The target is a STAS domain-containing protein.

Target sequence: MSGELESSVIQFSDNVTISNISDARDILLDAFESNNSITIEIAGLEEADLTFIQLIESARRSAAESNRSIQLREPAQGAVLQVLQRGGFLDPDDRDRMNFWLQGATEQ

Starting minibinder sequence: SKELEKEGLRVFSYVLYQIAMIGAERNPELFLDKLEEKLKEVKPENREKAKEIAIKAYKTLIEILKKFQ

The predicted pose of the binder on its target:
């Protein structure tokens, strides 16, 4: 029951870019070894680049292939939202990706 | 130097954005082609080092994404 379906919250803060992306990957891999559901907090992330988006997108594919789940606690905003927009990731026809990153957030 | 490393990573990021917009971020041949074009904007004396930095960054990204699978 309670101990068999584990969930974990991972907080990324300050910066996640190509310079430290391997640390972020290791954190995600470790979390998936012990948990079936991972929640990511990025409200404190002041700087991100496209490699962060690629890492999370790879984690989404891996989770789907292994019957695990990954979600954001809150919609993407700030630096992360800007990278998503610049990189062309916010395609309205890709509903799953839109729901993952934006969660129905309205424009502001 | 730090300035040259920053320049190489800027080139890396620019090229990565270009190929990601068309879904080609895991295509190393296209990355290299776009990289060569972008390097023309870098001062000639810095091009080889900037190229080395950008390629290293791209290899790091690809390795991280492979290992995550």
């Amino acid at each position: 029951m309670s101990g068999e379906l584990e969930s974990s919250v991972i907080q990324f803060s300050d910066n996640v870019t190509i310079s430290n992306i391997s640390d972020a990957r290791d954190i995600l891999l470790d979390a998936f070894e012990s948990n079936n559901s991972i929640t990511i907090e990025i409200a404190g992330l002041e700087e991100a680049d496209l490699t962060f988006i690629q890492l999370i997108e790879s984690a989404r594919r891996s989770a789907a292939e292994s019957n695990r789940s990954i979600q954001l606690r809150e919609p993407a905003q700030g630096a992360v939202l800007q990278v998503l927009q610049r990189g062309g990731f916010l395609d309205p026809d890709d509903r799953d990706r839109m729901n993952f990153w934006l969660q129905g957030a309205t424009e502001q | 130097s730090k300035e040259l490393e920053k320049e190489g990573l800027r080139v890396f990021s620019y090229v990565l954005y270009q190929i990601a917009m068309i879904g080609a971020e895991r295509n190393p041949e296209l990355f290299l082609d776009k990289l060569e074009e972008k390097l023309k904007e870098v001062k000639p004396e810095n091009r080889e080092k900037a190229k080395e930095i950008a390629i290293k960054a791209y290899k790091t990204l690809i390795e991280i994404l492979k290992k995550f699978q």

No experiment stands behind the structures or binding outcomes described here; all are computed predictions.

## Trial 1: L9P+I64L

The L9P+I64L variant is predicted to bind the target less tightly than the baseline, meaning the best design so far, here the starting one. In the baseline, Leu9 in the binder's first helix rests against target Ile18, while Ile64 in its third helix meets target Ile21, Ser22 and Arg25. The variant cannot be placed reliably on the target. Proline lacks the backbone NH that a helix needs, which makes it the likelier culprit, although the replacements are not tested separately.

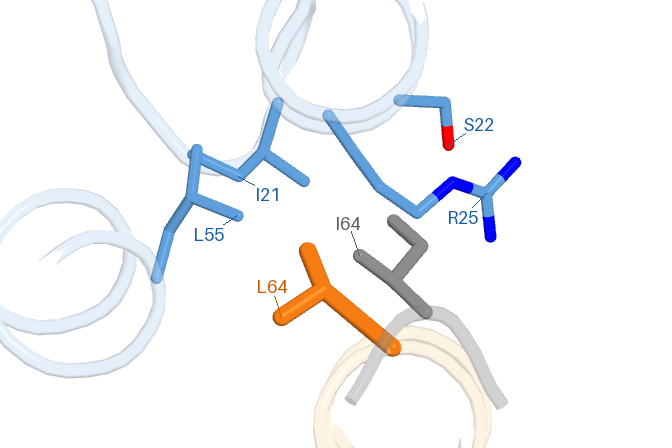
I64L beside target Ile21, Ser22 and Arg25, with the old side chain in gray, the new one in orange and target residues in blue. In every panel, a dashed line is a polar contact in that particular model; some don't hold up in repeat predictions, and the text doesn't count them.

## Trial 2: F12W+I64D

Given F12W+I64D, the variant is expected to fall short of the baseline in binding. Binder Phe12, in the first helix, normally lies against target Ile18 and Thr51. Tryptophan may crowd that spot, while aspartate at 64 swaps a nonpolar surface for a charge that is costly to bury. With no dependable model of the complex, both remain guesses.

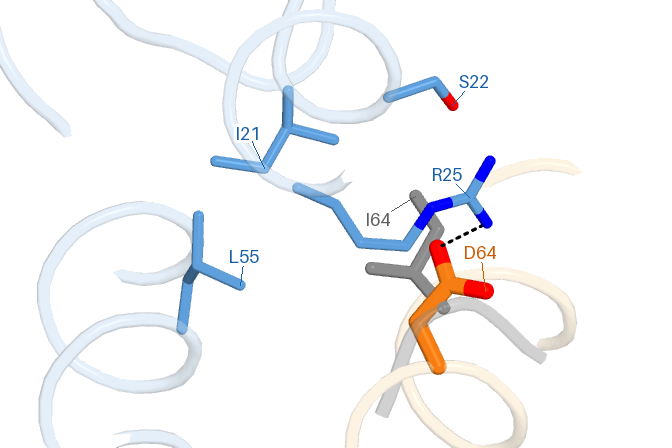
I64D among target Ile21, Ser22, Arg25 and Leu55.

## Trial 3: F12I+Y17F

In this binder, F12I+Y17F reduces predicted binding. Tyr17, also in the first helix, spans target Leu50, Val83, Arg86 and Gly87. Phenylalanine keeps its ring but drops the hydroxyl, and isoleucine removes the ring at 12. No clear binding arrangement emerges, and either loss could be responsible.

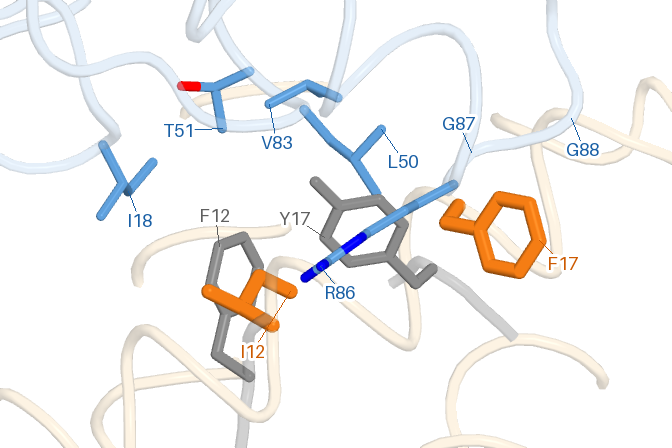
F12I+Y17F with target residues including Ile18, Leu50, Thr51 and Arg86.

## Trial 4: Y17I

With Y17I in place, predicted binding falls. This replacement comes alone, and it is enough to leave the binder's placement uncertain. A short, branched isoleucine probably cannot cover the surface from target Leu50 to Gly87 as the long, flat tyrosine does.

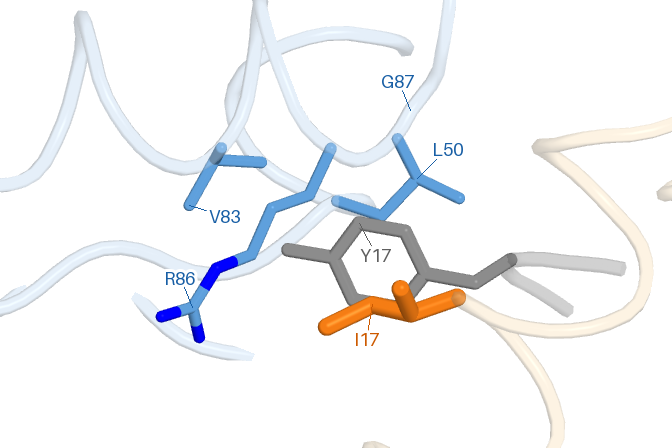
Y17I facing target Leu50, Val83, Arg86 and Gly87.

## Trial 5: L16R+E25K

L16R+E25K on the binder sends computed binding down relative to the baseline. Leu16 in the first helix ordinarily touches target Leu50, and Glu25 in the following loop touches target Gln54. The variant yields no trustworthy complex. Putting charged arginine against a leucine plausibly spoils a hydrophobic contact, though the charge reversal at 25 may contribute.

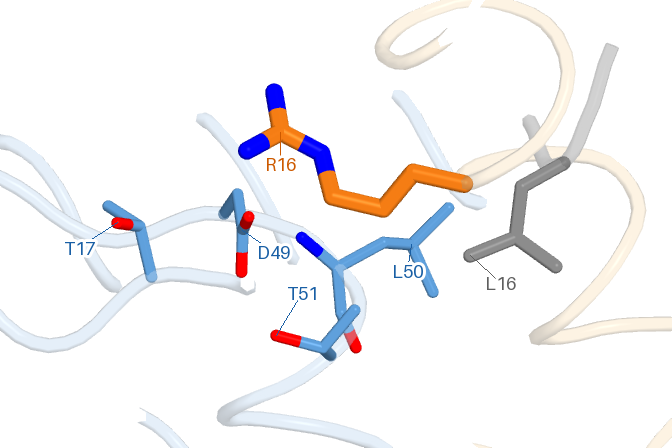
L16R near target Asp49, Leu50 and Thr51, with the variant laid onto the earlier design's pose.

## Trial 6: M21G

The M21G variant should, by prediction, bind about as well as the baseline. Met21 in the first helix leans on target Gly87, whereas glycine only grazes Gly87 and Gly88. Binder Ala20 picks up target Phe89, and binder Thr60 leaves target Ile18. The methionine seems dispensable, but removing it gains nothing, so the starting design remains the baseline.

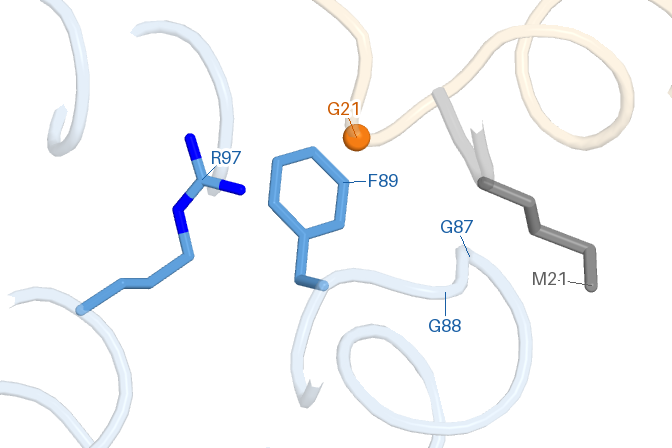
M21G near target Gly87, Gly88 and Phe89, with the old binder laid onto the new pose.

## Trial 7: Y14D

Given Y14D, the variant is expected to surpass the baseline in binding by a wide margin. Tyr14, in the first helix, has no lasting contact with the target, but Asp14 forms a salt bridge with target Arg86. The gain probably comes from this pairing of opposite charges, at an arginine that binder Tyr17 already touches. Y14D is carried forward.

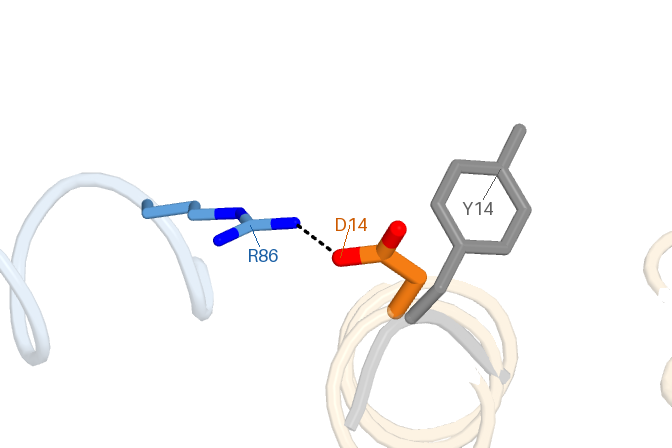
Y14D opposite target Arg86.

## Trial 8: L61F+I64E

In this binder, L61F+I64E sharply reduces predicted binding. In the third helix, Phe61 keeps the leucine's contact with target Thr51 and adds Gln54. Glu64 makes a hydrogen bond to target Ser22 and a salt bridge with Arg25, but gives up Ile21, and binder Leu9 loses target Ile18.

New polar bonds do not guarantee a gain. They may fail to repay the cost of stripping water from glutamate, or the larger ring may disturb the fit.

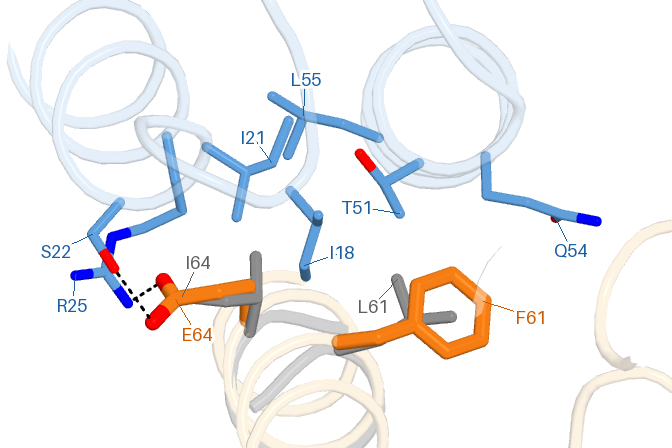
L61F+I64E with target residues including Ile21, Ser22, Arg25, Thr51 and Gln54.

## Trial 9: Y17D+E63W

With Y17D+E63W in place, predicted binding falls steeply. The binder no longer has a convincing position on the target. Glu63 in the third helix only skims target Arg25 in the baseline, so suspicion rests mainly on trading the broad Tyr17 ring for a small charged group beside target Leu50 and Val83. That reading agrees with trial 4.

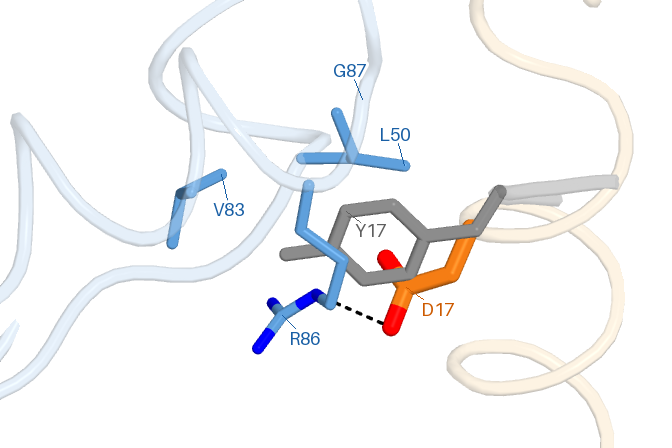
Y17D beside target Leu50, Val83, Arg86 and Gly87.

## Trial 10: T60K+I64A

T60K+I64A on the binder sends computed binding far above the baseline. Thr60, in the third helix, simply touches target Ile18. Lys60 lies along Ile18 and Ile21 and hydrogen-bonds to the target backbone at Ile18 and Ser19. Lysine seems suited to this target loop, offering a nonpolar stem for packing and an amino tip for exposed carbonyls.

Ala64 sheds the isoleucine's packing and has a backbone hydrogen bond to target Arg25, while binder Leu9 slips off target Ile18. The credit cannot be divided, and both replacements join the baseline.

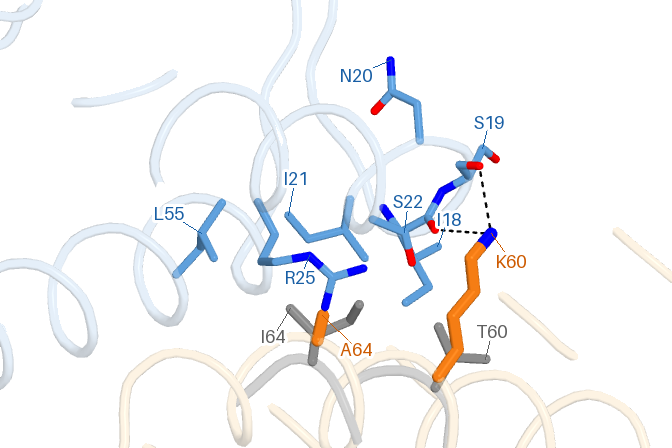
T60K+I64A along target Ile18, Ser19, Ile21, Ser22 and Arg25.

## Trial 11: A64V

The A64V variant is predicted to bind about as well as the baseline. Valine keeps the backbone hydrogen bond and restores packing against target Ile21, Ser22 and Arg25. However, binder Lys60 loses target Ile21, and binder Phe68 loses a backbone hydrogen bond to target Ser62. Gains and losses appear to cancel, and Ala64 stays.

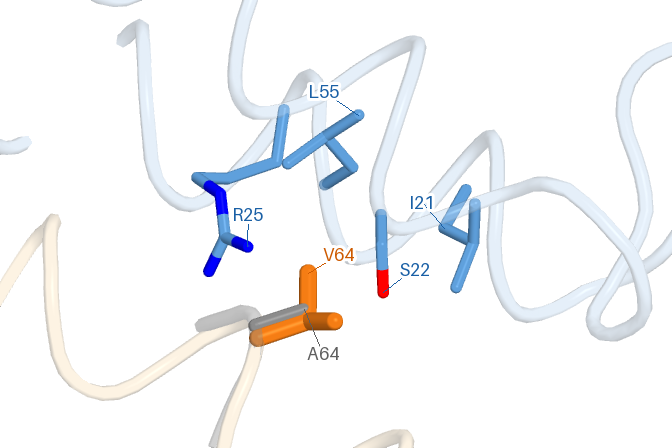
A64V next to target Ile21, Ser22, Arg25 and Leu55.

## Trial 12: A57N

Given A57N, the variant is expected to roughly equal the baseline in binding. Ala57 in the third helix hardly reaches target Ile18, while asparagine sits against it. A polar amide presumably earns little from a hydrocarbon neighbour, and the replacement is not kept.

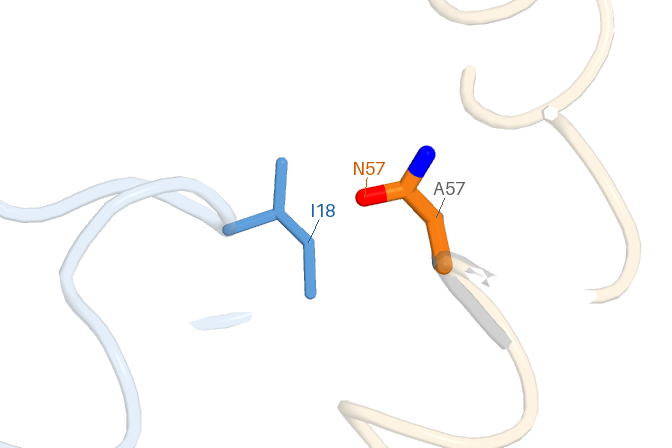
A57N beside target Ile18.

## Trial 13: D14E+Y17L

In this binder, D14E+Y17L reduces modelled binding. Glu14 has the same charge as aspartate, yet the salt bridge to target Arg86 disappears. Leu17 still meets target Leu50, Arg86 and Gly87 but misses Val83. Either loss could matter, and the first suggests that a salt bridge depends on geometry as well as charge.

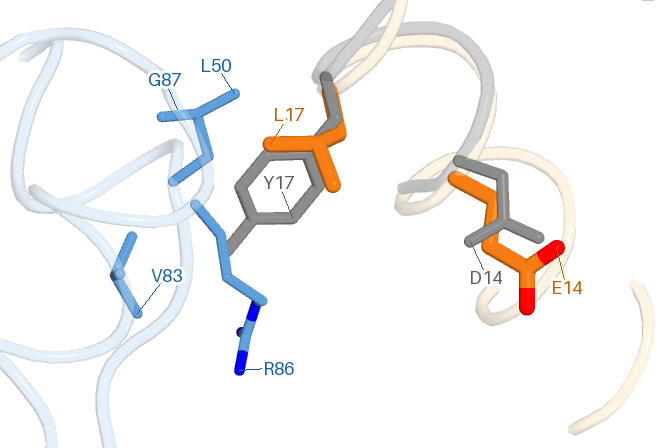
D14E+Y17L with target Leu50, Val83, Arg86 and Gly87.

## Trial 14: M21Y+F68Y

With M21Y+F68Y in place, predicted binding falls a long way. Phe68, in the binder's tail, nestles among target Arg25, Leu28, Leu29, Phe32, Leu55, Ser58, Ala59 and Ser62. Tyr68 loses Arg25, Leu28, Phe32 and the backbone hydrogen bond to Ser62, suggesting that this largely nonpolar pocket accommodates a hydroxyl poorly. Yet binder residue 21 also shifts from target Gly87 to Gly88, and binder Lys60 loses target Ile21, so F68Y cannot take all the blame.

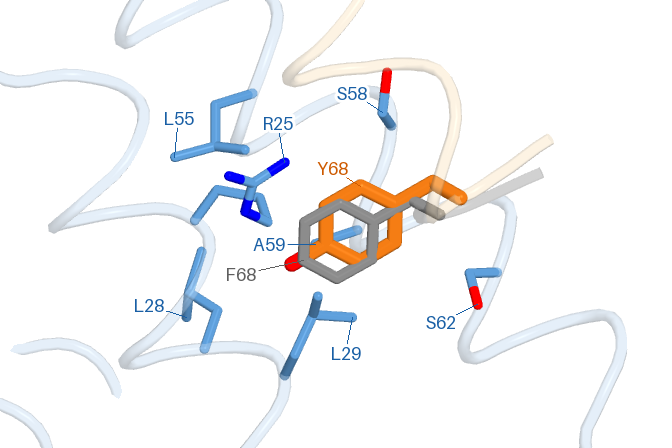
F68Y amid target Arg25, Leu28, Leu29, Leu55, Ser58, Ala59 and Ser62.

## Trial 15: S13L+E25V

S13L+E25V on the binder moves computed binding up from the baseline. Ser13 in the first helix has no consistent partner, whereas Leu13 reaches target Asp49. Val25 keeps the loop's contact with target Gln54 without carrying a charge.

Elsewhere, binder Leu9 and Ala57 settle against target Ile18, while binder Phe68 loses target Phe32 and its hydrogen bond to Ser62. Extra nonpolar coverage may explain the net gain, and both replacements are carried forward.

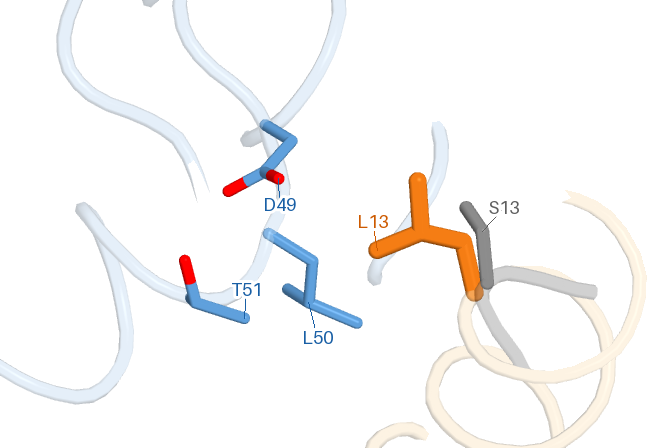
S13L near target Asp49, Leu50 and Thr51.

## Trial 16: K67P

The K67P variant is predicted to bind more tightly than the baseline. Lys67, just beyond the third helix, touches target Arg25 and Leu29, and proline keeps only Leu29. Binder Glu63 gains a backbone hydrogen bond to target Arg25, and binder Ala64 shifts its packing from Arg25 to Ile21. Proline may help by stiffening the tail and removing a positive charge beside the arginine. Unlike the proline of trial 1, it sits in a loop. K67P enters the baseline.

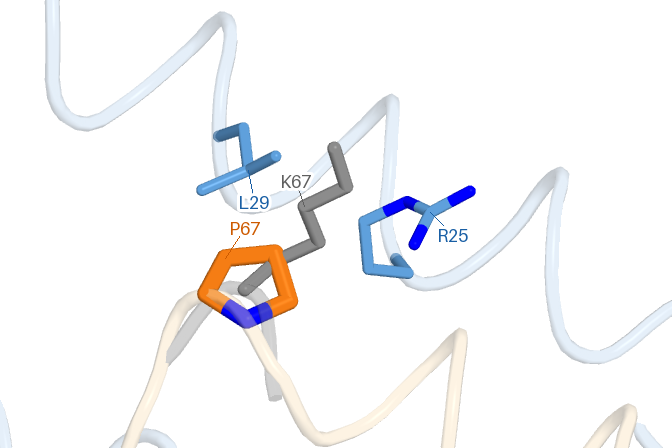
K67P beside target Arg25 and Leu29.

## Trial 17: A57N+P67L

Given A57N+P67L, the variant is expected to fall short of the baseline in binding. Asn57 touches target Ile18, as alanine now does. Leu67 keeps target Leu29, and it, Ala64 and Phe68 all gain contact with target Arg25, while Ala64 leaves target Ile21. The contacts alone do not explain the drop. Since A57N is neutral on an earlier baseline, losing proline's rigidity is the likelier cause.

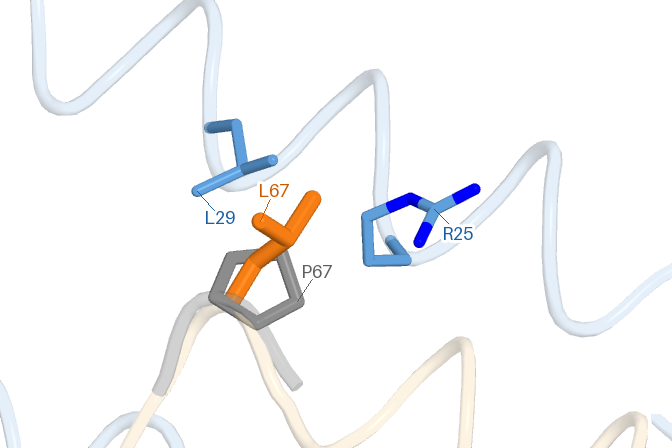
P67L with target Arg25 and Leu29.

## Trial 18: L13R+D14L

In this binder, L13R+D14L reduces predicted binding. Arg13 could in principle pair with target Asp49, but it only brushes that residue, forfeiting the leucine's packing. Leu14 scarcely meets target Arg86 and cannot form a salt bridge. Both losses probably contribute, and the baseline stands.

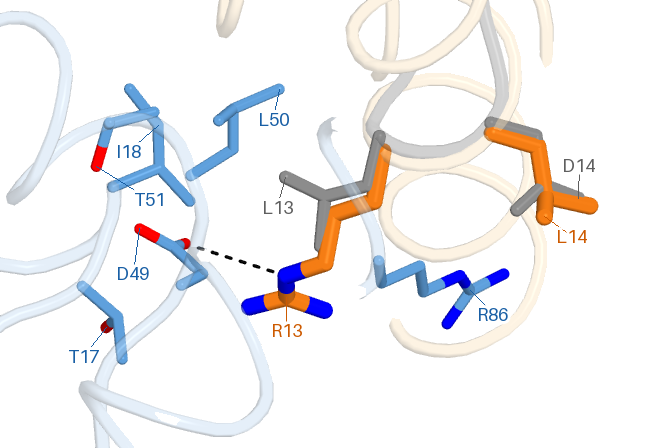
L13R+D14L with target residues including Asp49, Leu50 and Arg86.

## The resulting design

The best design overall comes from trial 16. It carries S13L+Y14D+E25V+T60K+I64A+K67P, has a confidently modelled interface, and is predicted to bind far better than the start.

Final sequence: SKELEKEGLRVFLDVLYQIAMIGAVRNPELFLDKLEEKLKEVKPENREKAKEIAIKAYKKLIEALKPFQ

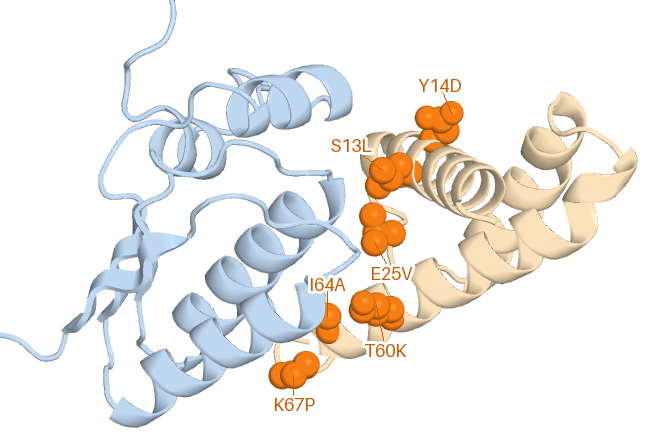
The whole final complex, with the target in pale blue, the binder in pale orange and the side chains that differ from the start as orange spheres.

## What this target wants

Along the binder's first helix, the predictions favor tyrosine at 17, spread over target Leu50, Val83, Arg86 and Gly87, and aspartate at 14, paired with Arg86. Nonpolar Leu9, Phe12, Leu13 and Leu16 cover target Ile18 and Asp49 to Thr51, though each is tested only alongside another replacement, as is Val25 against target Gln54.

In the third helix, they favor lysine at 60, reaching the target backbone at Ile18 and Ser19, together with a small nonpolar residue at 64. Binder Leu61 and Leu65 cover target Thr51, Gln54 and Leu55. In the tail, they favor proline at 67 and phenylalanine at 68, in the pocket lined by target Leu28, Leu29 and Leu55.

The predictions argue against replacing binder Tyr17 or Asp14. On the weaker evidence of paired replacements, they also disfavor proline at 9, arginine at 13 or 16, an acid at 64 and a hydroxyl on the ring at 68.